# Variants of a minibinder against a DUF45 domain-containing protein

We begin with a 75-residue minibinder that lays a short strand along a strand of its target, a DUF45 domain-containing protein, and rests its helices against the target's helices.

The target sequence is: MIATTEEQHLLEKWQKKLCLQEWRIKLVTHLRPEEMSVSNAAGCTDWSESIKTARIEIINPACYGDRIVPFNFEKTLVHELLHLKFSFWCQDEYSVADRLMHQMIDDLARALTEGDSDED

Our starting design is: GPEWQRARYYNDEGLYYELNPYAREDRREIRRIVEEILNEPSDASDDEKVDRAFRRLVRLYIDKYGLPELLAFLQ

Predicted starting complex, target first:
Amino acid sequence: MIATTEEQHLLEKWQKKLCLQEWRIKLVTHLRPEEMSVSNAAGCTDWSESIKTARIEIINPACYGDRIVPFNFEKTLVHELLHLKFSFWCQDEYSVADRLMHQMIDDLARALTEGDSDED
Amino acid sequence: GPEWQRARYYNDEGLYYELNPYAREDRREIRRIVEEILNEPSDASDDEKVDRAFRRLVRLYIDKYGLPELLAFLQ
Repeated sequence: MIATTEEQHLLEKWQKKLCLQEWRIKLVTHLRPEEMSVSNAAGCTDWSESIKTARIEIINPACYGDRIVPFNFEKTLVHELLHLKFSFWCQDEYSVADRLMHQMIDDLARALTEGDSDED
Repeated sequence: GPEWQRARYYNDEGLYYELNPYAREDRREIRRIVEEILNEPSDASDDEKVDRAFRRLVRLYIDKYGLPELLAFLQ
């Protein structure tokens, strides 16, 4: 629930790399599916641009299940942070543009965090 | 008061990017483009390089899908 020291360190590292230090971010981790704000999500970000405040939720790895893509905490965290970096792009949920933006963010997060894991 | 917005990562949508028209080949090209930009010998910050990579990806996706609404974000 409260992020571990290692998880908080990763958050601070990536806030610096992505120039997001102006954001006040509460990171909550190891959530059960019923504790997530969106059921069955691996991560969720709620933010307010006007007060530069956000809450990032990341699912408990033990509750991730048998999804095709393996769980990666750092990639999930960077994916959620990229939503904040590019928050001006989020307008119509489930539009074609929104789906493509989610795909671009995830591709970028994977490239930034998975290094030599290029077999996929 | 402050307005709150939400984005969510189901990873079920992310799971399907391996099965969508962006197949493994597109993802390898995306990885290569991002790494090329991030590893350029320059004084640009990590933030600036990430922004350039994202904009390059937007252009790539516009070309693949012909989505005029995305062009507005490059201006």

The structures and binding changes here all come from computation, with nothing measured at the bench.

The binder's Gln5, Ala7 and Tyr9 form backbone hydrogen bonds with the target strand between Ala42 and Trp47. On the helical side, the binder's Val34, Val50, Phe54 and Leu57 cover a hydrophobic target patch that includes Phe86, Met104, Leu108 and Leu112. This design is the current lead until another outranks it. Every mutation is made on the current lead, and a binder residue's contact partners always belong to the target.

Design 1. We first try G14A+V34L. Gly14 has no steady partner, while Val34 rests on the target's Leu108 and Ala111. The design ranks worse and is set aside. It cannot be placed confidently on the target, so we have no contacts to explain why.

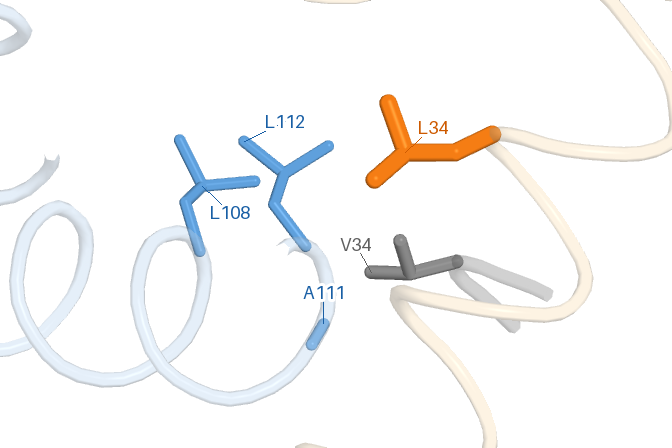
V34L is shown with the old side chain in gray, the new one in orange, and target Leu108, Ala111 and Leu112 in blue. Throughout, dashed lines are the polar contacts of just the one model drawn; the text follows the consensus of the predictions, so the two can differ.

Design 2. Next comes E3R+I30T. The Glu3 backbone hydrogen-bonds to the target's Ser48, and Ile30 lies against Asp107. Predicted binding is far stronger, and this becomes the current lead. Both contacts persist, and the binder's Asn20 and Asp26 gain hydrogen bonds to Gln103. A small polar threonine may suit the acidic neighbor better than isoleucine, though we cannot separate the two mutations.

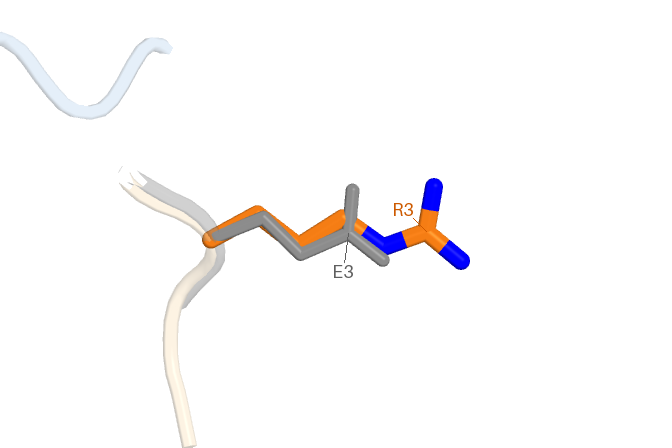
E3R is shown with no target residue close enough to draw.

Design 3. Consider W4T+Y16E. Trp4 covers the target's Asp46, Trp47, Ser48 and Thr53, and Tyr16 leans on Arg99. The modelled interface deteriorates sharply. Both replacements only graze their partners, the binder shifts, and those Gln103 bonds disappear. Losing aromatic surface at one or both sites may be responsible.

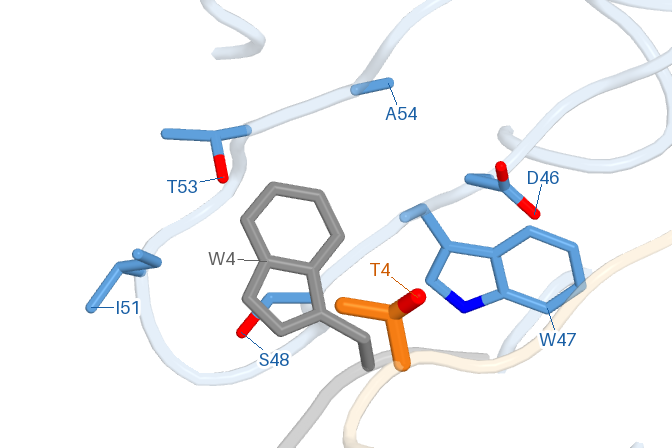
W4T appears beside target Asp46, Trp47, Ser48 and Thr53.

Design 4. Now take Y17H+L19D+D51Y. Tyr17 touches the target's Gln103 and hydrogen-bonds to Asp107, Leu19 meets Arg99, and Asp51 brushes Lys85. This is a far poorer predicted binder. Asp19 gains a salt bridge to Arg99 and Tyr51 reaches Lys85, Phe86 and Trp89, but His17 holds no steady contact. Perhaps the gains cannot replace what Tyr17 provides.

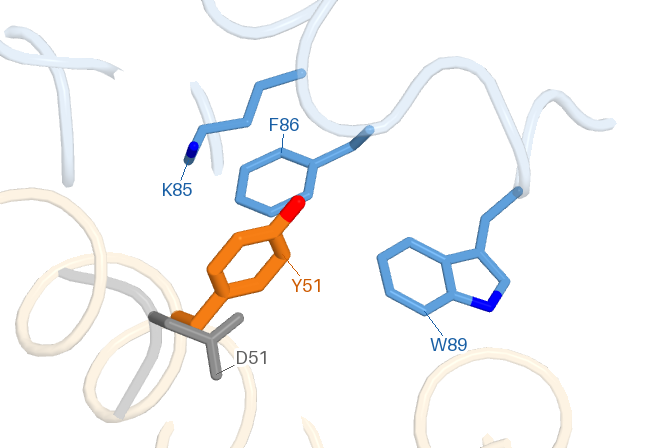
D51Y appears with target Lys85, Phe86 and Trp89, the old binder overlaid on the new pose.

Design 5. In R31S+L57Y, we replace an arginine that hydrogen-bonds to the target backbone at Glu114 and Gly115, and a leucine on Met104 and Leu108. It ranks far worse. Ser31 loses contact, while Tyr57 keeps the same neighbors. Serine is probably too short, and tyrosine may crowd the patch.

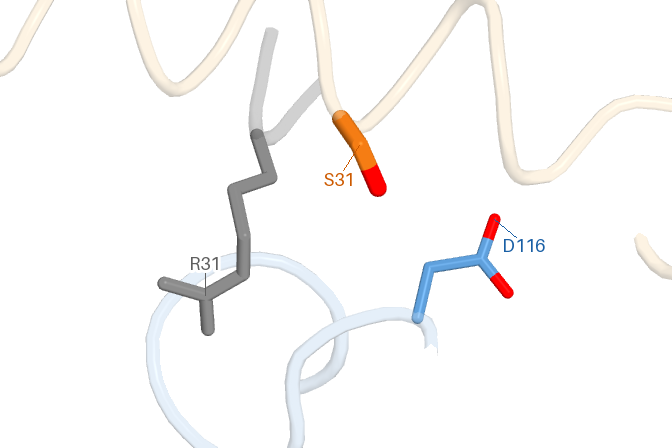
R31S appears near target Asp116, the old binder overlaid on the new pose.

Design 6. Here we make P2Y+Y9E+F73M. Pro2 touches the target's Ile51, and Phe73 touches Phe88. Tyr9, besides pairing strands, lies against Thr76 and His79 and hydrogen-bonds to Lys75 and Asp106. Predicted binding is far weaker. The binder shifts, with Tyr2 still on Ile51 and Met73 now on Trp89 and Met101. Glu9 loses the tyrosine's hydrogen bonds and sits near the target's Glu80, so charge repulsion plausibly contributes.

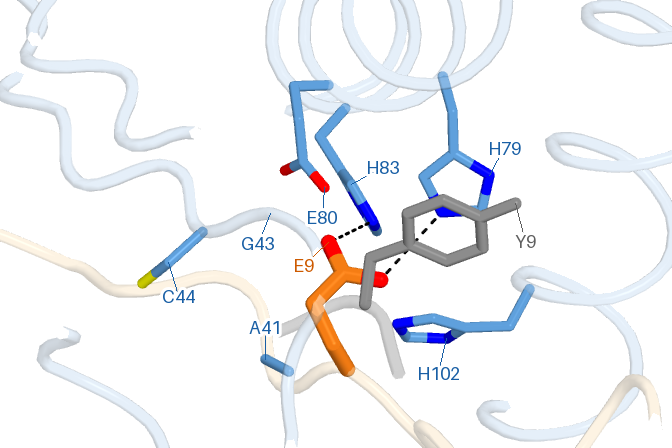
Y9E is shown among target Ala41, Gly43, His79 and Glu80.

Design 7. We turn to D47S+F54L. Asp47 contacts the target's Lys17 and Cys19, and Phe54 contacts Lys85 and Phe86. The modelled interface improves, and we carry both mutations forward. Ser47 hydrogen-bonds to the Lys16 backbone, while Leu54 keeps the old partners and adds Leu108. Either smaller side chain may help this helix settle.

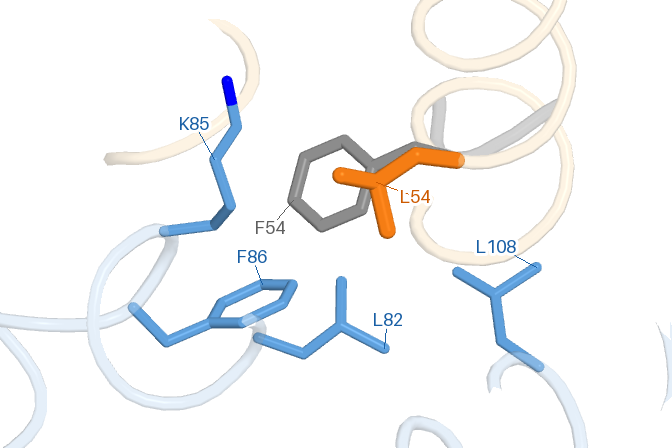
F54L is shown with target Leu82, Lys85, Phe86 and Leu108.

Design 8. What about Q5R+N11G? Gln5 hydrogen-bonds to the target's Trp47 and the Trp89 backbone, while Asn11 bonds to Tyr64 and touches Val69. The ranking is about the same, so the current lead stays. Arg5 preserves the strand pairing, and Gly11 bonds to Tyr64 through its backbone. Backbone contacts may matter most here.

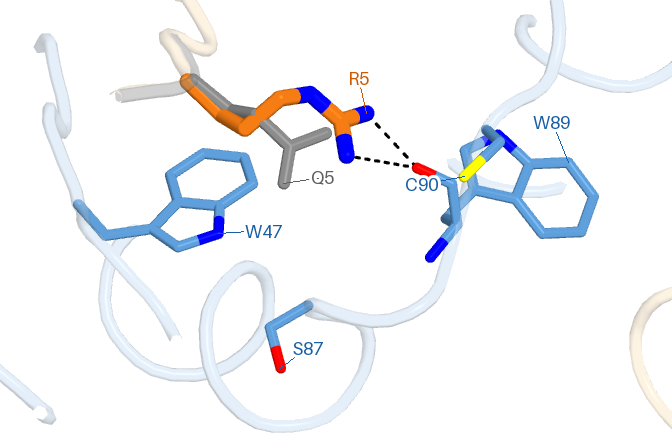
Q5R appears beside target Trp47, Ser87, Trp89 and Cys90.

Design 9. W4G+R27W removes the tryptophan covering the target strand, along with an arginine that forms a salt bridge to Asp107 but lies near the positive Arg110. Predicted binding hardly changes, and neither mutation is kept. Gly4 only skims Trp47, while Trp27 lies across Asp107, Arg110 and Ala111. Either Trp4 is dispensable or the change at position 27 offsets its loss.

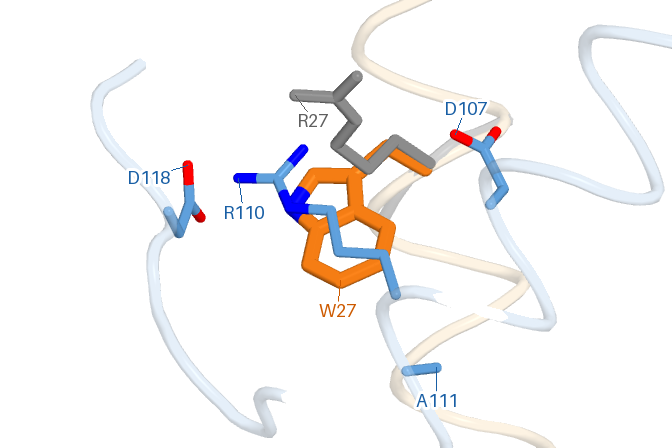
R27W is shown with target Asp107, Arg110 and Ala111.

Design 10. Our next pair is L57V+E69A. Leu57 sits on the target's Met104 and Leu108, and Glu69 on Trp89 and Gln91. The design roughly ties with the current lead, which we retain. Val57 holds both partners, while Ala69 makes only faint contact. A smaller aliphatic residue seems sufficient at position 57.

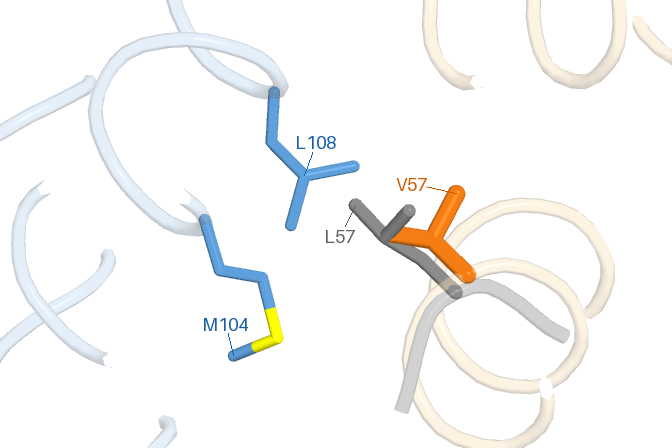
L57V appears with target Met104 and Leu108.

Design 11. Q5W+Y61I replaces the glutamine paired with the target's Trp47 and a tyrosine that hydrogen-bonds to Gln103 and covers Met104. Together they are predicted to impair binding severely. Trp5 keeps the strand pairing, but the binder shifts and Ile61 meets Trp89, Ala97 and Leu100. Since position 5 tolerated arginine, losing Tyr61 is a reasonable suspect, although tryptophan's bulk could also matter.

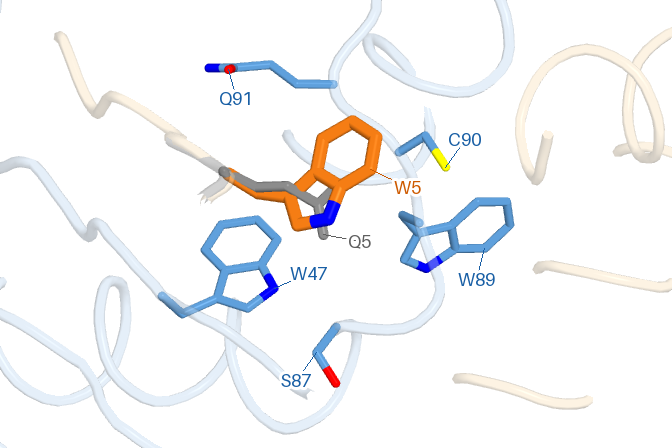
Q5W is shown beside target Trp47, Trp89 and Cys90.

Design 12. Now for R8K+L70D. Arg8 touches the target's Val38 and forms a salt bridge with Glu93, while Leu70 lies among Phe86, Trp89 and Met104. The result ranks about level and is not adopted. Lys8 retains only Val38, and Asp70 scarcely reaches the target. The contacts do not explain why these losses cost so little.

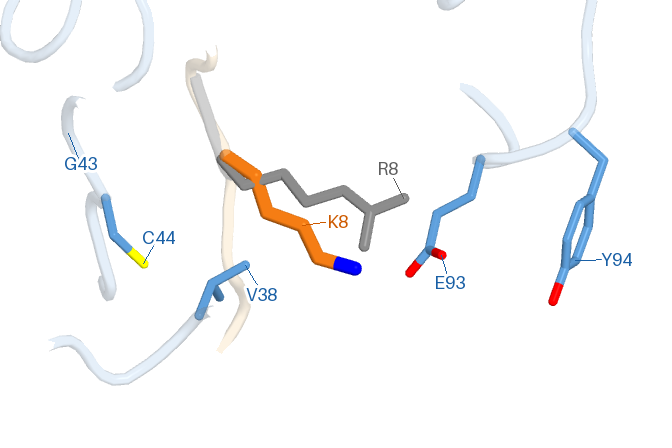
R8K appears with target Val38, Glu93 and Tyr94.

Design 13. With W4L+D46Y we revisit Trp4 on the target strand and change Asp46, which touches the target's Lys17. Predicted binding is essentially unchanged, and the current lead stands. Leu4 contacts just Ser48, and Tyr46 stays on Lys17. Broad coverage by Trp4 again looks optional.

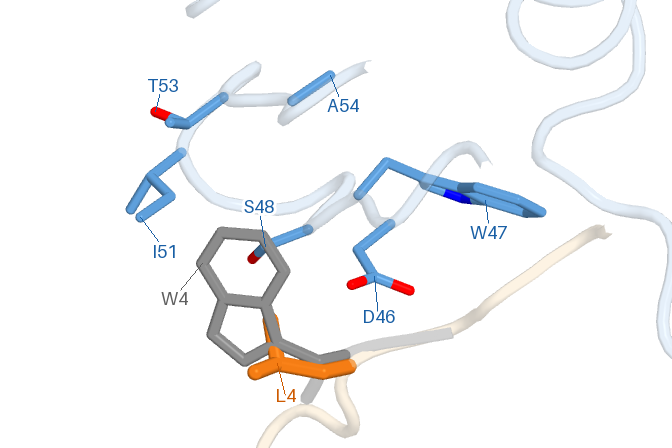
W4L is shown near target Asp46, Trp47, Ser48 and Thr53.

Design 14. Consider R8P+L57F+E69Q. Arg8 pairs with the target's Glu93, Leu57 meets Met104 and Leu108, and Glu69 meets Trp89 and Gln91. We get a much poorer predicted binder. Pro8 loses the salt bridge, Phe57 extends to Asp107, and Gln69 keeps Trp89. The binder's Tyr9 also loses its bond to Lys75. Lysine gave up the same salt bridge at little apparent cost, so strand distortion by proline or crowding by phenylalanine seems likelier.

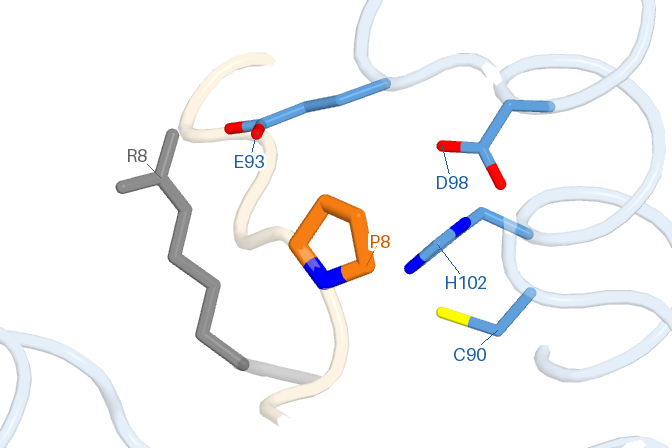
R8P appears with target Glu93 and His102, the old binder overlaid on the new pose.

Design 15. V34Y+V50Q changes the valines resting on the target's Ala111 and Leu112, respectively. The modelled interface deteriorates greatly. Tyr34 now meets Leu112, while Gln50 hydrogen-bonds to Lys85 and the Lys17 backbone. The binder's Asn20 and Asp26 both let go of Gln103. Added bulk or polarity may unseat the helices.

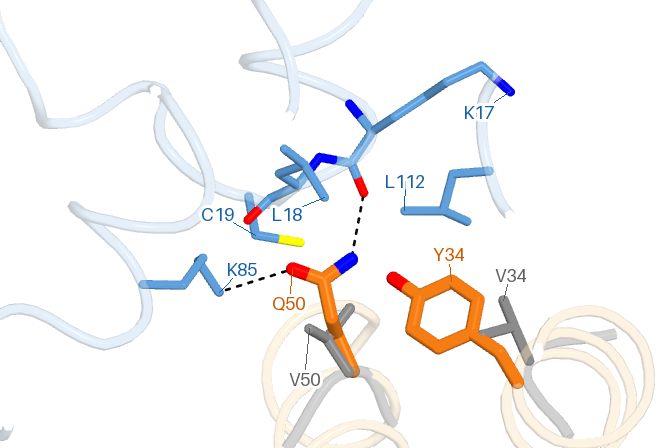
V34Y+V50Q appears with target Lys17, Leu18, Cys19, Lys85 and Leu112, the old binder overlaid on the new pose.

Design 16. Next is N11G+E35R+L57V. Asn11 contacts the target's Tyr64 and Val69, Glu35 has no steady partner, and Leu57 sits on Met104 and Leu108. This ranks better and becomes the current lead. Gly11 bonds to Tyr64, Val57 keeps its partners, and Arg35 hydrogen-bonds to the Ala111 backbone. N11G and L57V each appeared in a neutral design, which hints at Arg35 without isolating it.

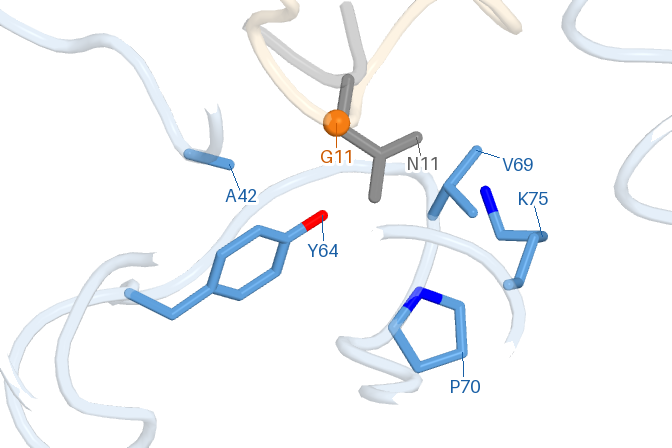
N11G is shown with target Tyr64, Val69 and Lys75.

Design 17. We now try T30K+Y65L. Thr30 touches the target's Asp107 and Leu108, and Tyr65 rests on Leu100. Predicted binding is weaker. Lys30 forms a salt bridge with Asp107 but leaves Leu108, and Leu65 hardly reaches Leu100. The lost packing may outweigh the new charge pair.

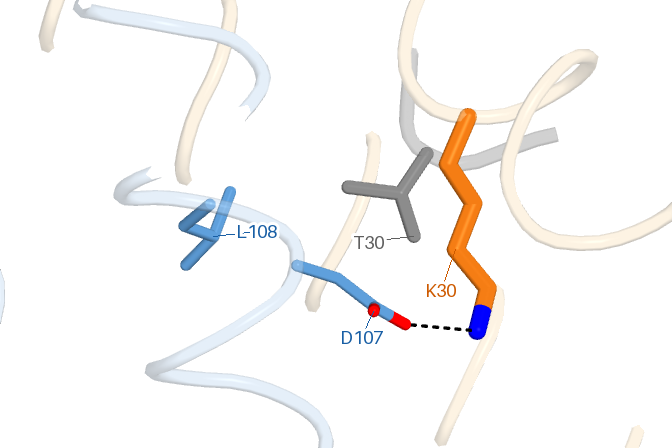
T30K appears beside target Asp107 and Leu108.

Design 18. W4H+Y65I replaces the aromatic residues on the target's strand and on its Leu100. The design ranks worse. His4 touches only Trp47, Ile65 contacts Trp89 and Leu100, and the binder's Arg3 loses its bond to Ser48. Since position 4 tolerated glycine and leucine, losing Tyr65 may be the greater cost.

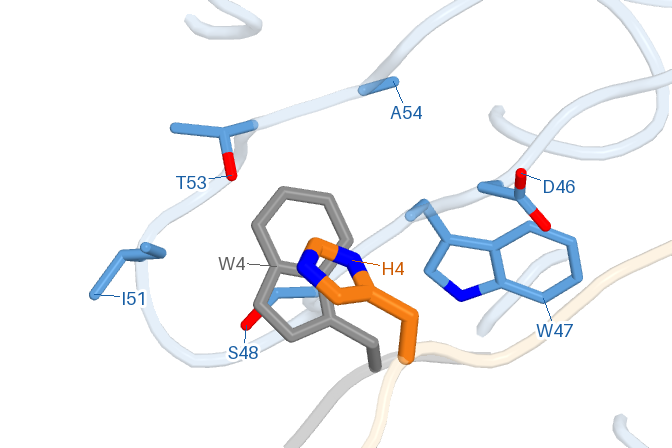
W4H is shown with target Asp46, Trp47, Ser48 and Thr53.

The best overall is design 16, which carries E3R+N11G+I30T+E35R+D47S+F54L+L57V. It ranks far better than the start, and its interface is predicted with confidence.

Its sequence is: GPRWQRARYYGDEGLYYELNPYAREDRRETRRIVREILNEPSDASDSEKVDRALRRVVRLYIDKYGLPELLAFLQ

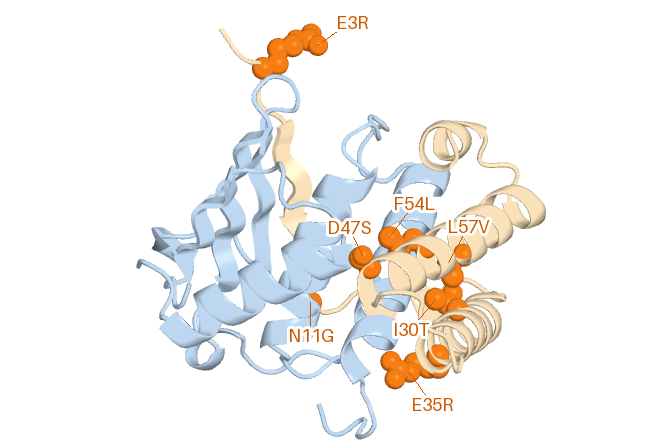
The final complex shows the target in pale blue and the binder in pale orange, with side chains that differ from the start as orange spheres.

So what does this target want? Because the mutations come in groups, our answer for any one position is an inference. The predictions favor a binder strand paired with the target through positions 5, 7 and 9, with Tyr9 reaching the target's Lys75 and Asp106. They argue against glutamate at position 9 and proline at position 8, while leaving some freedom at positions 4 and 11.

Over the target's hydrophobic patch, they favor compact aliphatic side chains: valine at binder positions 34, 50 and 57, and leucine at 54. Designs with aromatic residues at 34 or 57, or glutamine at 50, rank far worse.

Around that patch, the predictions favor the binder's small polar Thr30 and Ser47, arginines at 31 and 35 to reach the end of the target helix, and tyrosines at 16, 17, 61 and 65. They also favor keeping the hydrogen bonds from the binder's Asn20 and Asp26 to the target's Gln103, since most of the poorer designs lose one or both.